# Editing a minibinder against a Pseudonocardia dihydrolipoamide acyltransferase

The starting design is a 76-residue minibinder with four helices, and the model cannot say with confidence how it sits on its target. That target is the dihydrolipoamide acyltransferase component of the branched-chain alpha-keto acid dehydrogenase complex from Pseudonocardia, and the sequence here may be a single domain of it.

Target sequence: MSTDIVMPQLGLTMETGILTGWLVQEGATVAQDDPVAEISTDKVEHELVAPADGVITILRPADDEAELPVGTVLARLN

Starting design: SEREEARRVIEELLRFIEDNPGATKDDMREFIRRQEDSADDDYVRAVYENFGNFLDYIASVEKFERMLREYLDELR

A model of the two together, with the target as the first chain:
Amino acid sequence: MSTDIVMPQLGLTMETGILTGWLVQEGATVAQDDPVAEISTDKVEHELVAPADGVITILRPADDEAELPVGTVLARLN
Amino acid sequence: SEREEARRVIEELLRFIEDNPGATKDDMREFIRRQEDSADDDYVRAVYENFGNFLDYIASVEKFERMLREYLDELR
């Protein structure tokens, strides 16, 4: 079963966020609730956790200067 | 206004956390679901739904509370 890890929306007015870092490597096996990434929304950093178990495929690099739309797929868990 | 409604939702979530020390993510999720189901306003319902979805990506209620307080400050 495949699960997307997406840039989450917080409130209806948030449109973008920044993926500031990955905490795991491409191809890592993760468990649900393991920390996987750091994001910044409105200049507040949040630690994202895996929403499910799986092997992570990273689909985009961290970039402190790139604003990513809400819903952008950041990685996939298989 | 939408800004004021978002602020009220955040304040309600923070009140729940304060009133329920030791609440788990599941407790928080259930509270959000009840607020969603009882909301008369489509915008208020959507704001609760979005916080519920974000909760799945955050490690703890304590971190969720910190995030809520920071967003509340930005809505002033």
């Amino acid at each position: 079963m495949s699960t997307d890890i997406v840039m989450p929306q917080l409130g209806l007015t948030m449109e973008t966020g920044i993926l500031t870092g990955w905490l795991v490597q491409e191809g890592a096996t993760v468990a649900q609730d393991d920390p996987v990434a750091e994001i910044s929304t409105d200049k507040v950093e949040h630690e994202l956790v895996a929403p499910a178990d799986g092997v992570i495929t990273i689909l985009r690099p961290a970039d402190d200067e790139a604003e990513l739309p809400v819903g952008t797929v950041l990685a996939r868990l298989n | 206004s939408e800004r004021e409604e978002a602020r009220r939702v955040i304040e309600e979530l923070l009140r729940f956390i304060e009133d329920n020390p030791g609440a788990t993510k599941d407790d928080m999720r259930e509270f959000i679901r009840r607020q969603e189901d009882s909301a008369d306003d489509d915008y208020v319902r959507a704001v609760y739904e979005n916080f519920g979805n974000f909760l799945d990506y955050i490690a703890s209620v304590e971190k969720f509370e910190r995030m809520l307080r920071e967003y509340l400050d930005e809505l002033r």

Nothing here is measured at the bench: every structure and every effect on binding is a model's prediction. Each trial applies its edits to the running best, which at first is the starting design. Edits always refer to binder residues.

## Trial 1: A59S/K63P/M67E/E74D

The binder bearing A59S/K63P/M67E/E74D is predicted to stick to the target worse than the running best. Neither design has a reliable placement, so contacts cannot explain the difference. Proline lacks the backbone NH that a helix uses for hydrogen bonding, so K63P may disturb helix 4, but its effect is not isolated.

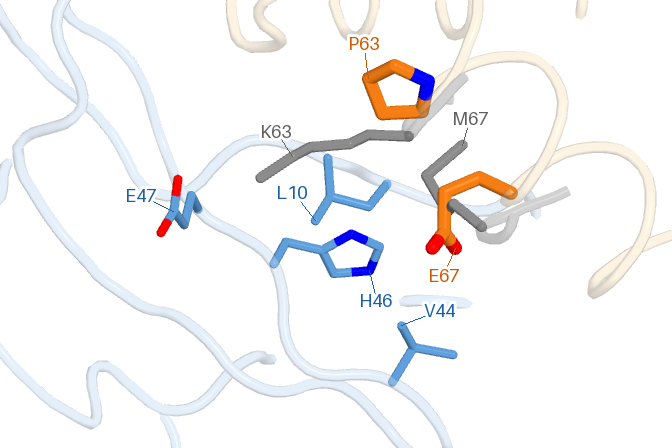
M67E and K63P with target L10, V44, H46 and E47; close-ups show old side chains in gray, new ones in orange and target residues in blue. These views use one predicted model apiece and draw its polar contacts as dashes; the discussion ignores those that don't recur across predictions.

## Trial 2: D56A/I58L

Per the model, D56A/I58L probably boosts affinity greatly. The binder now adopts a definite pose, with A56 in helix 3 resting against target P51 and L58 in the following loop grazing target L10 and V49. A methyl group plausibly suits the nonpolar proline ring better than a carboxylate does, although neither edit is tested alone. Both are carried forward.

In this pose, binder Y57 lies against the target's strands, helix 4 follows the target loop from Q9 to T13, and helix 2 reaches target D33.

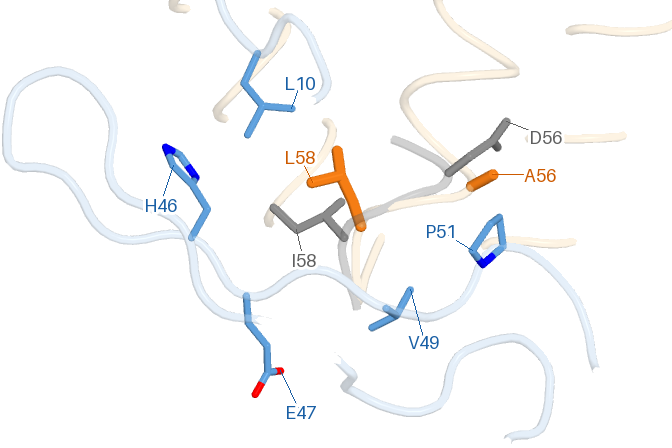
D56A and I58L with target L10, V49 and P51.

## Trial 3: R29S/Y57R/L58Y/Y71L

With R29S/Y57R/L58Y/Y71L in place, predicted binding is far weaker than for the running best, and the pose becomes uncertain. Before the edits, binder R29 forms a salt bridge with target D33, binder Y57 nestles against target I5, V6, P8 and P51, and binder Y71 covers target L10, G11 and L12. Three contact sites change at once, so the blame cannot be divided.

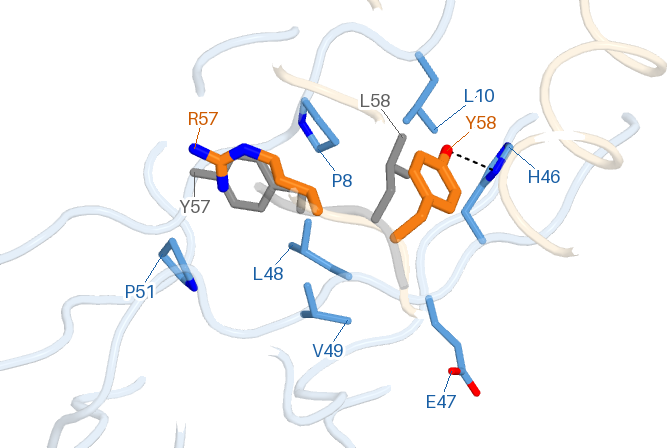
Y57R and L58Y with target P8, L10, V49 and P51.

## Trial 4: K25E/A56V/Y57L/Y71K

If K25E/A56V/Y57L/Y71K is made, the binder is expected to bind far worse. It again has no dependable placement. K25E turns a salt-bridge partner of target D33 into a like charge, while positions 57 and 71 lose their rings and hydroxyls. Any of these changes could contribute.

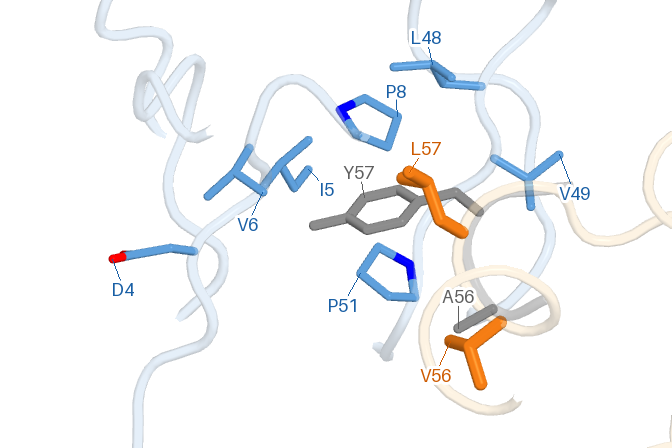
Y57L and A56V, laid onto the earlier design's pose, with target I5, V6, P8 and P51.

## Trial 5: E74R

Adding E74R should, by the model's estimate, make binding much weaker. Binder E74, in helix 4, lies against target L12 and T13, hydrogen-bonding to both backbones and to the T13 side chain. With arginine, the model no longer settles on a pose. A long, positive hydrogen-bond donor is probably a poor match for a loop that accommodates a carboxylate.

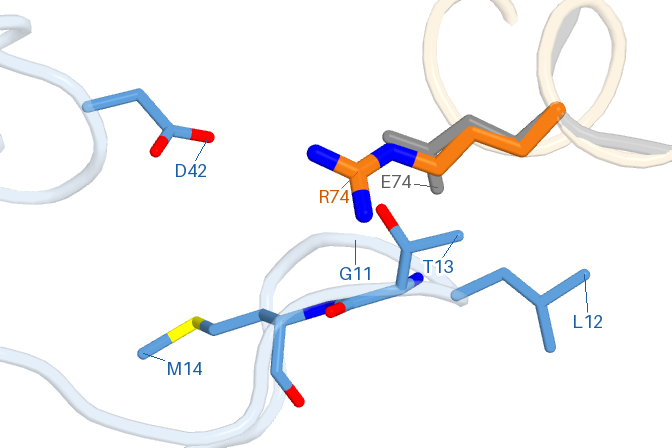
E74R, laid onto the earlier design's pose, with target G11, L12, T13 and M14.

## Trial 6: Y71F

Provided Y71F is present, the binder's hold on the target is predicted to loosen. Phenylalanine still covers target L10, G11 and L12, but it cannot make tyrosine's hydrogen bond to the backbone of target Q9. The side chains differ only by a hydroxyl, so this is good evidence that the bond contributes.

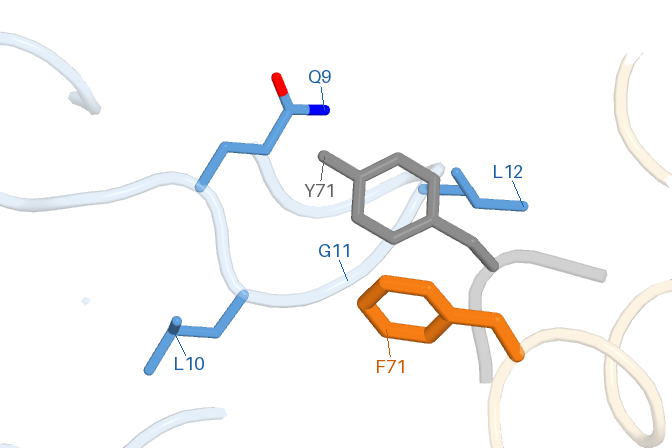
Y71F with target Q9, L10, G11 and L12.

## Trial 7: A59M

The binder bearing A59M sticks far worse in the model than the running best does. Binder A59 sits in a loop and only brushes target V49, and with methionine there the placement becomes unreliable. There may be too little room for a long side chain: a light contact need not mean a cavity waiting to be filled.

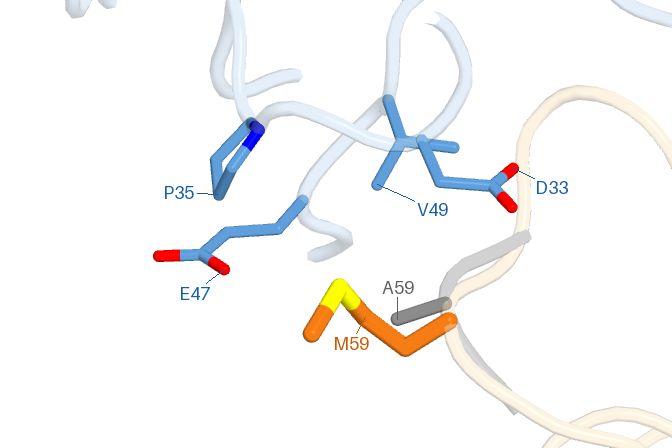
A59M with target D33, P35, E47 and V49.

## Trial 8: Y71H

Per the model, Y71H probably lowers affinity sharply. Histidine stays against target G11 and L12 and gains a hydrogen bond to the L12 backbone, but it loses the contact with target L10 and the bond to target Q9. The drop is larger than for phenylalanine, which suggests that a broad, nonpolar ring matters here in addition to the hydroxyl.

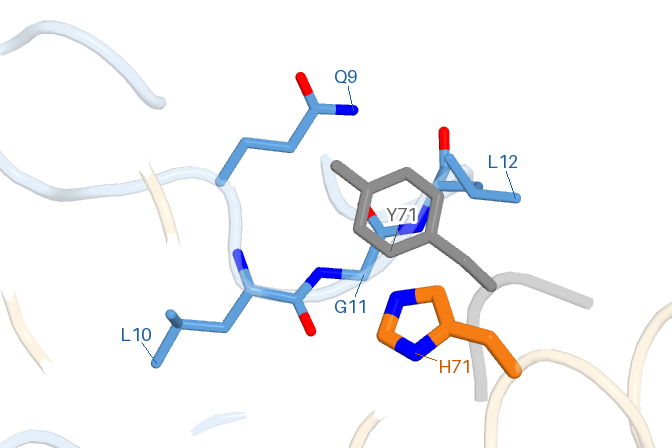
Y71H with target Q9, L10, G11 and L12.

## Trial 9: A56L/Y57M/Y71F/E74D

With A56L/Y57M/Y71F/E74D in place, computed binding is weaker than for the running best. Binder M57 keeps its backbone hydrogen bond with target V49 and, like L56, touches target P51, but it lets go of target D4, I5, V6 and P8. Binder F71 loses the bond to target Q9, the shorter D74 no longer reaches target T13, and binder R29 loses its salt bridge. New contacts, including binder F54 against target P8, apparently do not compensate.

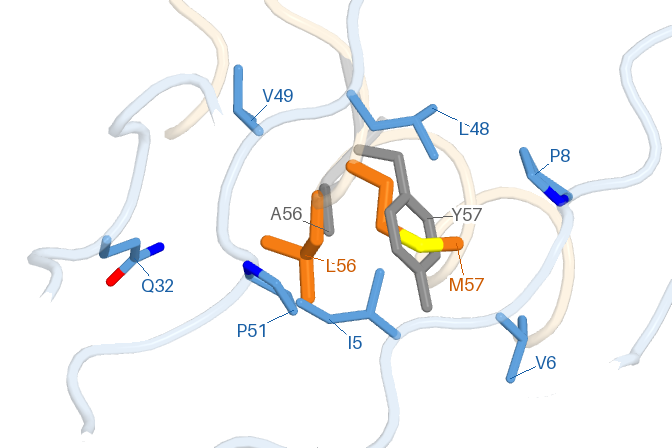
Y57M and A56L with target I5, V6, P8, V49 and P51.

## Trial 10: Y57F

If Y57F is made, the binder is predicted to bind worse. The ring still meets target I5, V6 and P51, and the backbone still pairs with target V49. Gone are the hydrogen bonds to the backbone of target D4 and V6, along with the contact to target P8. As at position 71, tyrosine seems to do two jobs, burying nonpolar surface while satisfying exposed backbone groups.

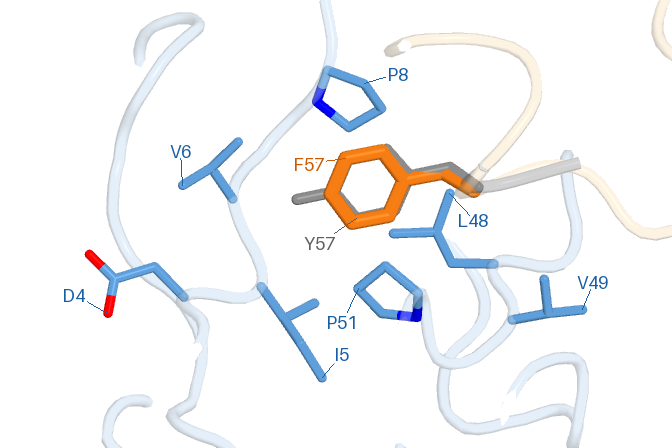
Y57F with target D4, I5, V6, P8, V49 and P51.

## Trial 11: F54I

Adding F54I is expected to make binding much tighter. Binder F54, in helix 3, leans on target Q9, whereas isoleucine only skims target Q9 and L10. These contacts do not explain so large a gain, though a smaller side chain might let its neighbours seat better. F54I joins the running best.

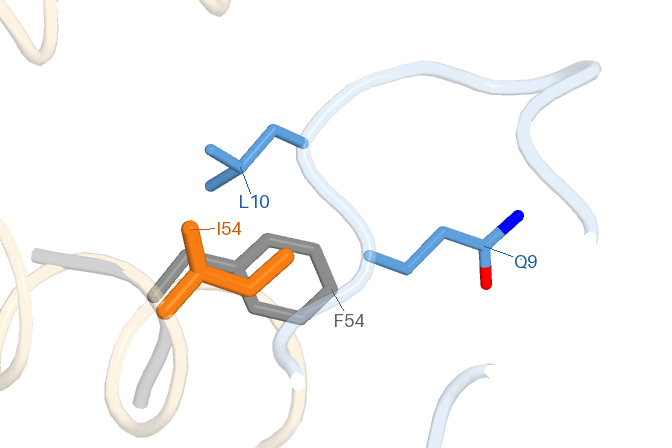
F54I with target Q9 and L10.

## Trial 12: R29Q/A56F/Y71F/L75F

With R29Q/A56F/Y71F/L75F present, the binder's modelled hold loosens greatly. The phenylalanines keep the existing packing: F56 on target P51, F71 on target L10 to L12, and F75 on target L12. However, neutral Q29 gives up the salt bridge to target D33, and F71 lacks the bond to target Q9. These polar losses are plausible causes, although only Y71F has been tested alone.

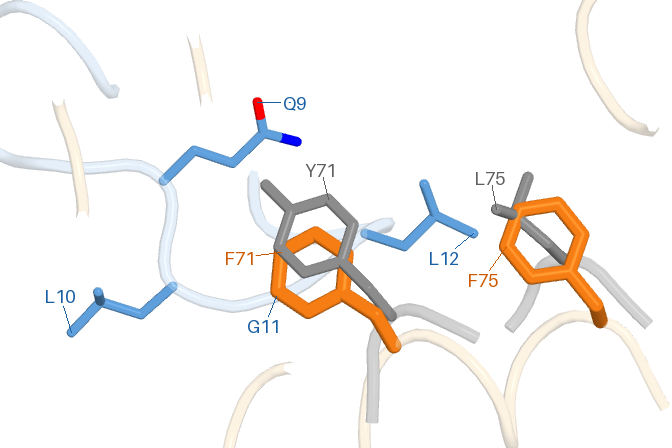
Y71F and L75F with target Q9, L10, G11 and L12.

## Trial 13: M67V

The binder bearing M67V is predicted to stick better than the running best. Both side chains reach from helix 4 to target L10. Nearby, binder E74 trades its hydrogen bond to the backbone of target T13 for packing against that residue. Valine may provide the hydrophobic contact with less flexibility to give up on binding. M67V is carried forward.

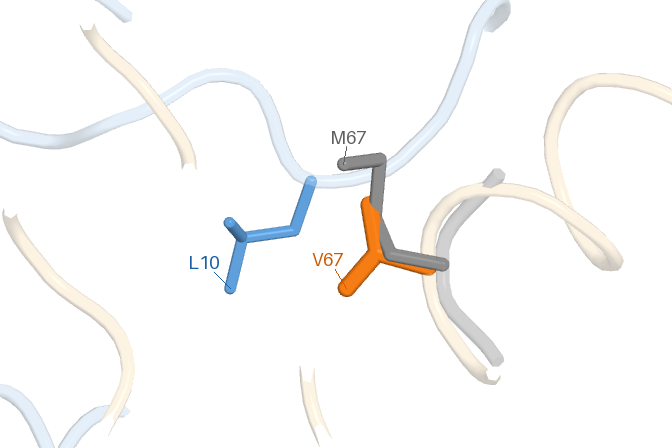
M67V with target L10.

## Trial 14: D40R

Per the model, D40R probably does not alter affinity. Neither residue at this binder loop position makes a lasting contact with the target, which may be why even a charge reversal is tolerated. The running best stays as it is.

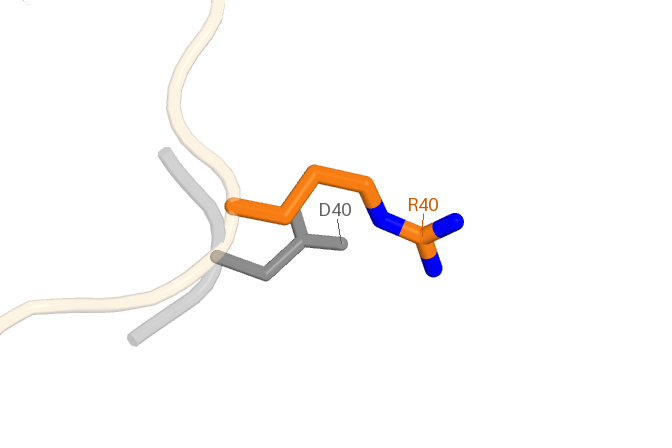
D40R, with no target residue close enough to draw.

## Trial 15: E30R

With E30R in place, predicted binding is about the same as for the running best. Binder position 30 is next to the salt-bridging R29 in helix 2, yet neither glutamate nor arginine there engages the target. Consecutive helix residues point about 100 degrees apart, so neighbours can have very different roles. The edit is not kept.

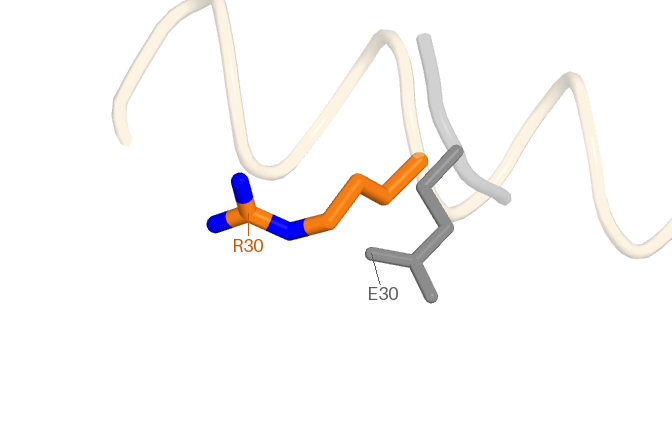
E30R, with no target residue close enough to draw.

## Trial 16: A56W/Y57I

If A56W/Y57I is made, the binder is expected to bind far worse. Tryptophan replaces alanine's packing against target P51 with glancing contacts to target Q32, D33, V49, A50 and P51. Isoleucine retains target P8, P51 and the V49 backbone bond, but loses target D4, I5 and V6. Excess bulk at 56 and insufficient reach at 57 may both contribute.

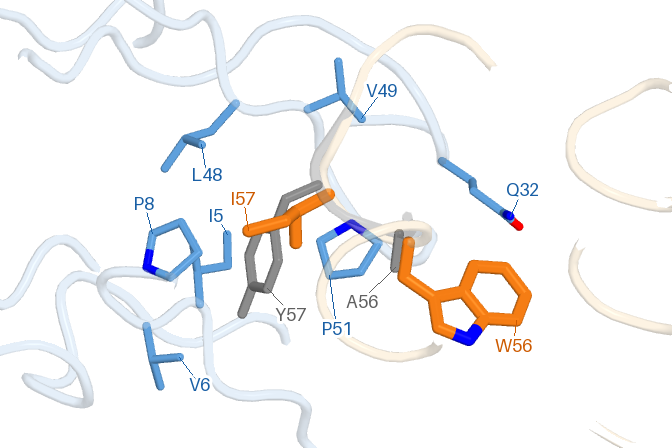
Y57I and A56W with target I5, V6, P8, Q32, V49 and P51.

## Trial 17: A56D/Y57H/L58M/D73E

Adding A56D/Y57H/L58M/D73E is predicted to make binding much weaker. Binder H57 still bonds to the backbone of target V6 and V49, but loses the bond to target D4 and the packing against target V6 and P8. Binder D56 puts a charge against the nonpolar target P51, while binder M58 makes only light contacts and E73 no steady ones. Positions 56 and 57 are the likelier causes, though neither is isolated.

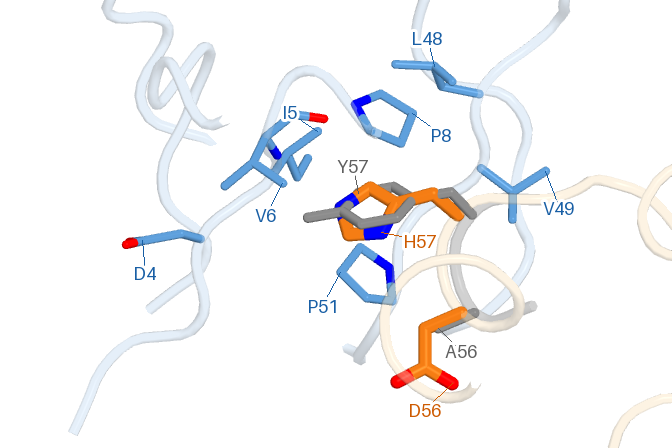
Y57H and A56D with target D4, I5, V6, P8 and P51.

## Trial 18: E74H

With E74H present, the binder's computed grip holds about steady. Histidine lies against target L12 and T13 without glutamate's hydrogen bonds, and binder K25 gains packing against target D33. This refines the lesson of E74R: a negative charge is apparently not essential at 74, so arginine's trouble may be its length or positive charge. The running best keeps E74.

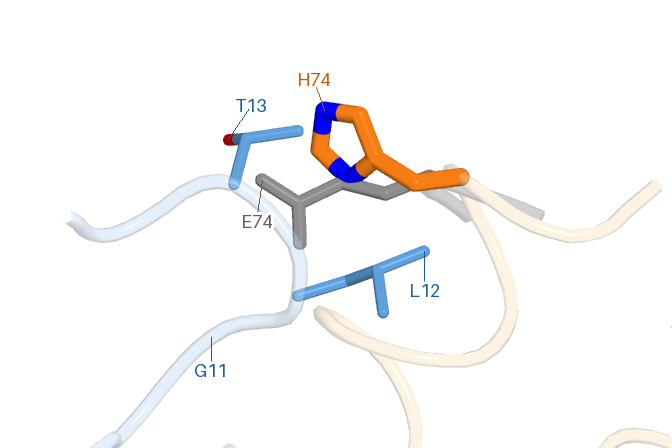
E74H with target G11, L12 and T13.

## Trial 19: A6M/D40R/E70T/R76Q

The binder bearing A6M/D40R/E70T/R76Q is predicted to stick better than the running best. Binder M6 reaches from helix 1 to target L12, a contact alanine does not make, and binder E74 regains its bond to the backbone of target T13. Binder T70 grazes target L10 and G11 as glutamate does, while binder R40 and Q76 make no lasting contact. The added hydrophobic contact is an appealing explanation, but A6M is not tested alone. All four edits are carried forward.

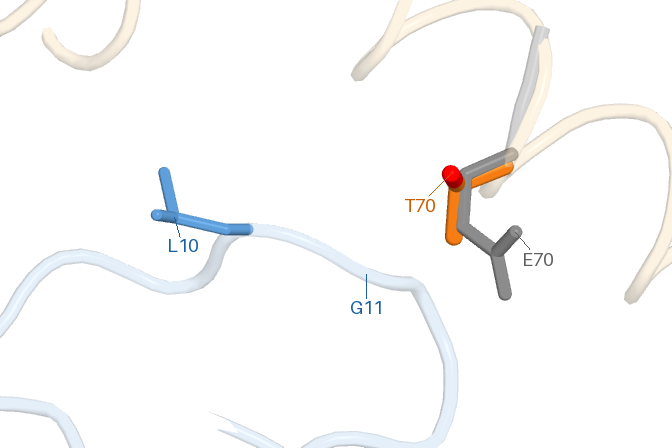
E70T with target L10 and G11.

## The overall best: A6M/D40R/F54I/D56A/I58L/M67V/E70T/R76Q

The design from trial 19 is the overall best. It is predicted to bind far better than the starting design, and its interface is modelled with confidence.

Final design: SEREEMRRVIEELLRFIEDNPGATKDDMREFIRRQEDSARDDYVRAVYENFGNILAYLASVEKFERVLRTYLDELQ

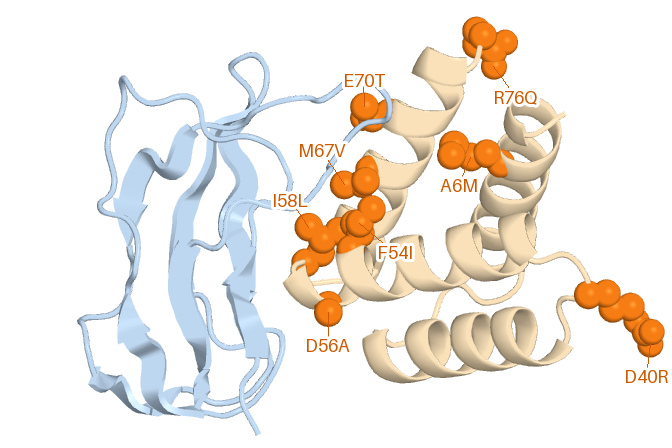
The whole final complex, with the target in pale blue, the binder in pale orange and side chains that differ from the start as orange spheres.

## What this target wants from a binder

The predictions favor two tyrosines, each combining nonpolar packing with hydrogen bonding to the target's backbone. Binder Y57 lies against target I5, V6, P8 and P51, bonds to target D4 and V6, and pairs its own backbone with target V49. Binder Y71 covers the target loop from Q9 to L12 and bonds to Q9. Even phenylalanine lowers predicted affinity at either position.

Around these anchors, the favored design places nonpolar side chains: binder A56 on target P51, V67 on target L10, and M6 and L75 on target L12. Isoleucine is preferred to phenylalanine at 54, and valine to methionine at 67. Binder position 74 accepts glutamate or histidine against target L12 and T13. The binder's positive K25 and R29 pair with target D33, although their individual worth is untested.

The predictions argue against replacing either tyrosine, against arginine at 74 and against methionine at 59. Less firmly, because those edits come in groups, they argue against bulk or charge at 56 and against removing the positive charges that face target D33. Charge reversals at binder positions 30 and 40, which lack steady contact with the target, make little predicted difference on their own.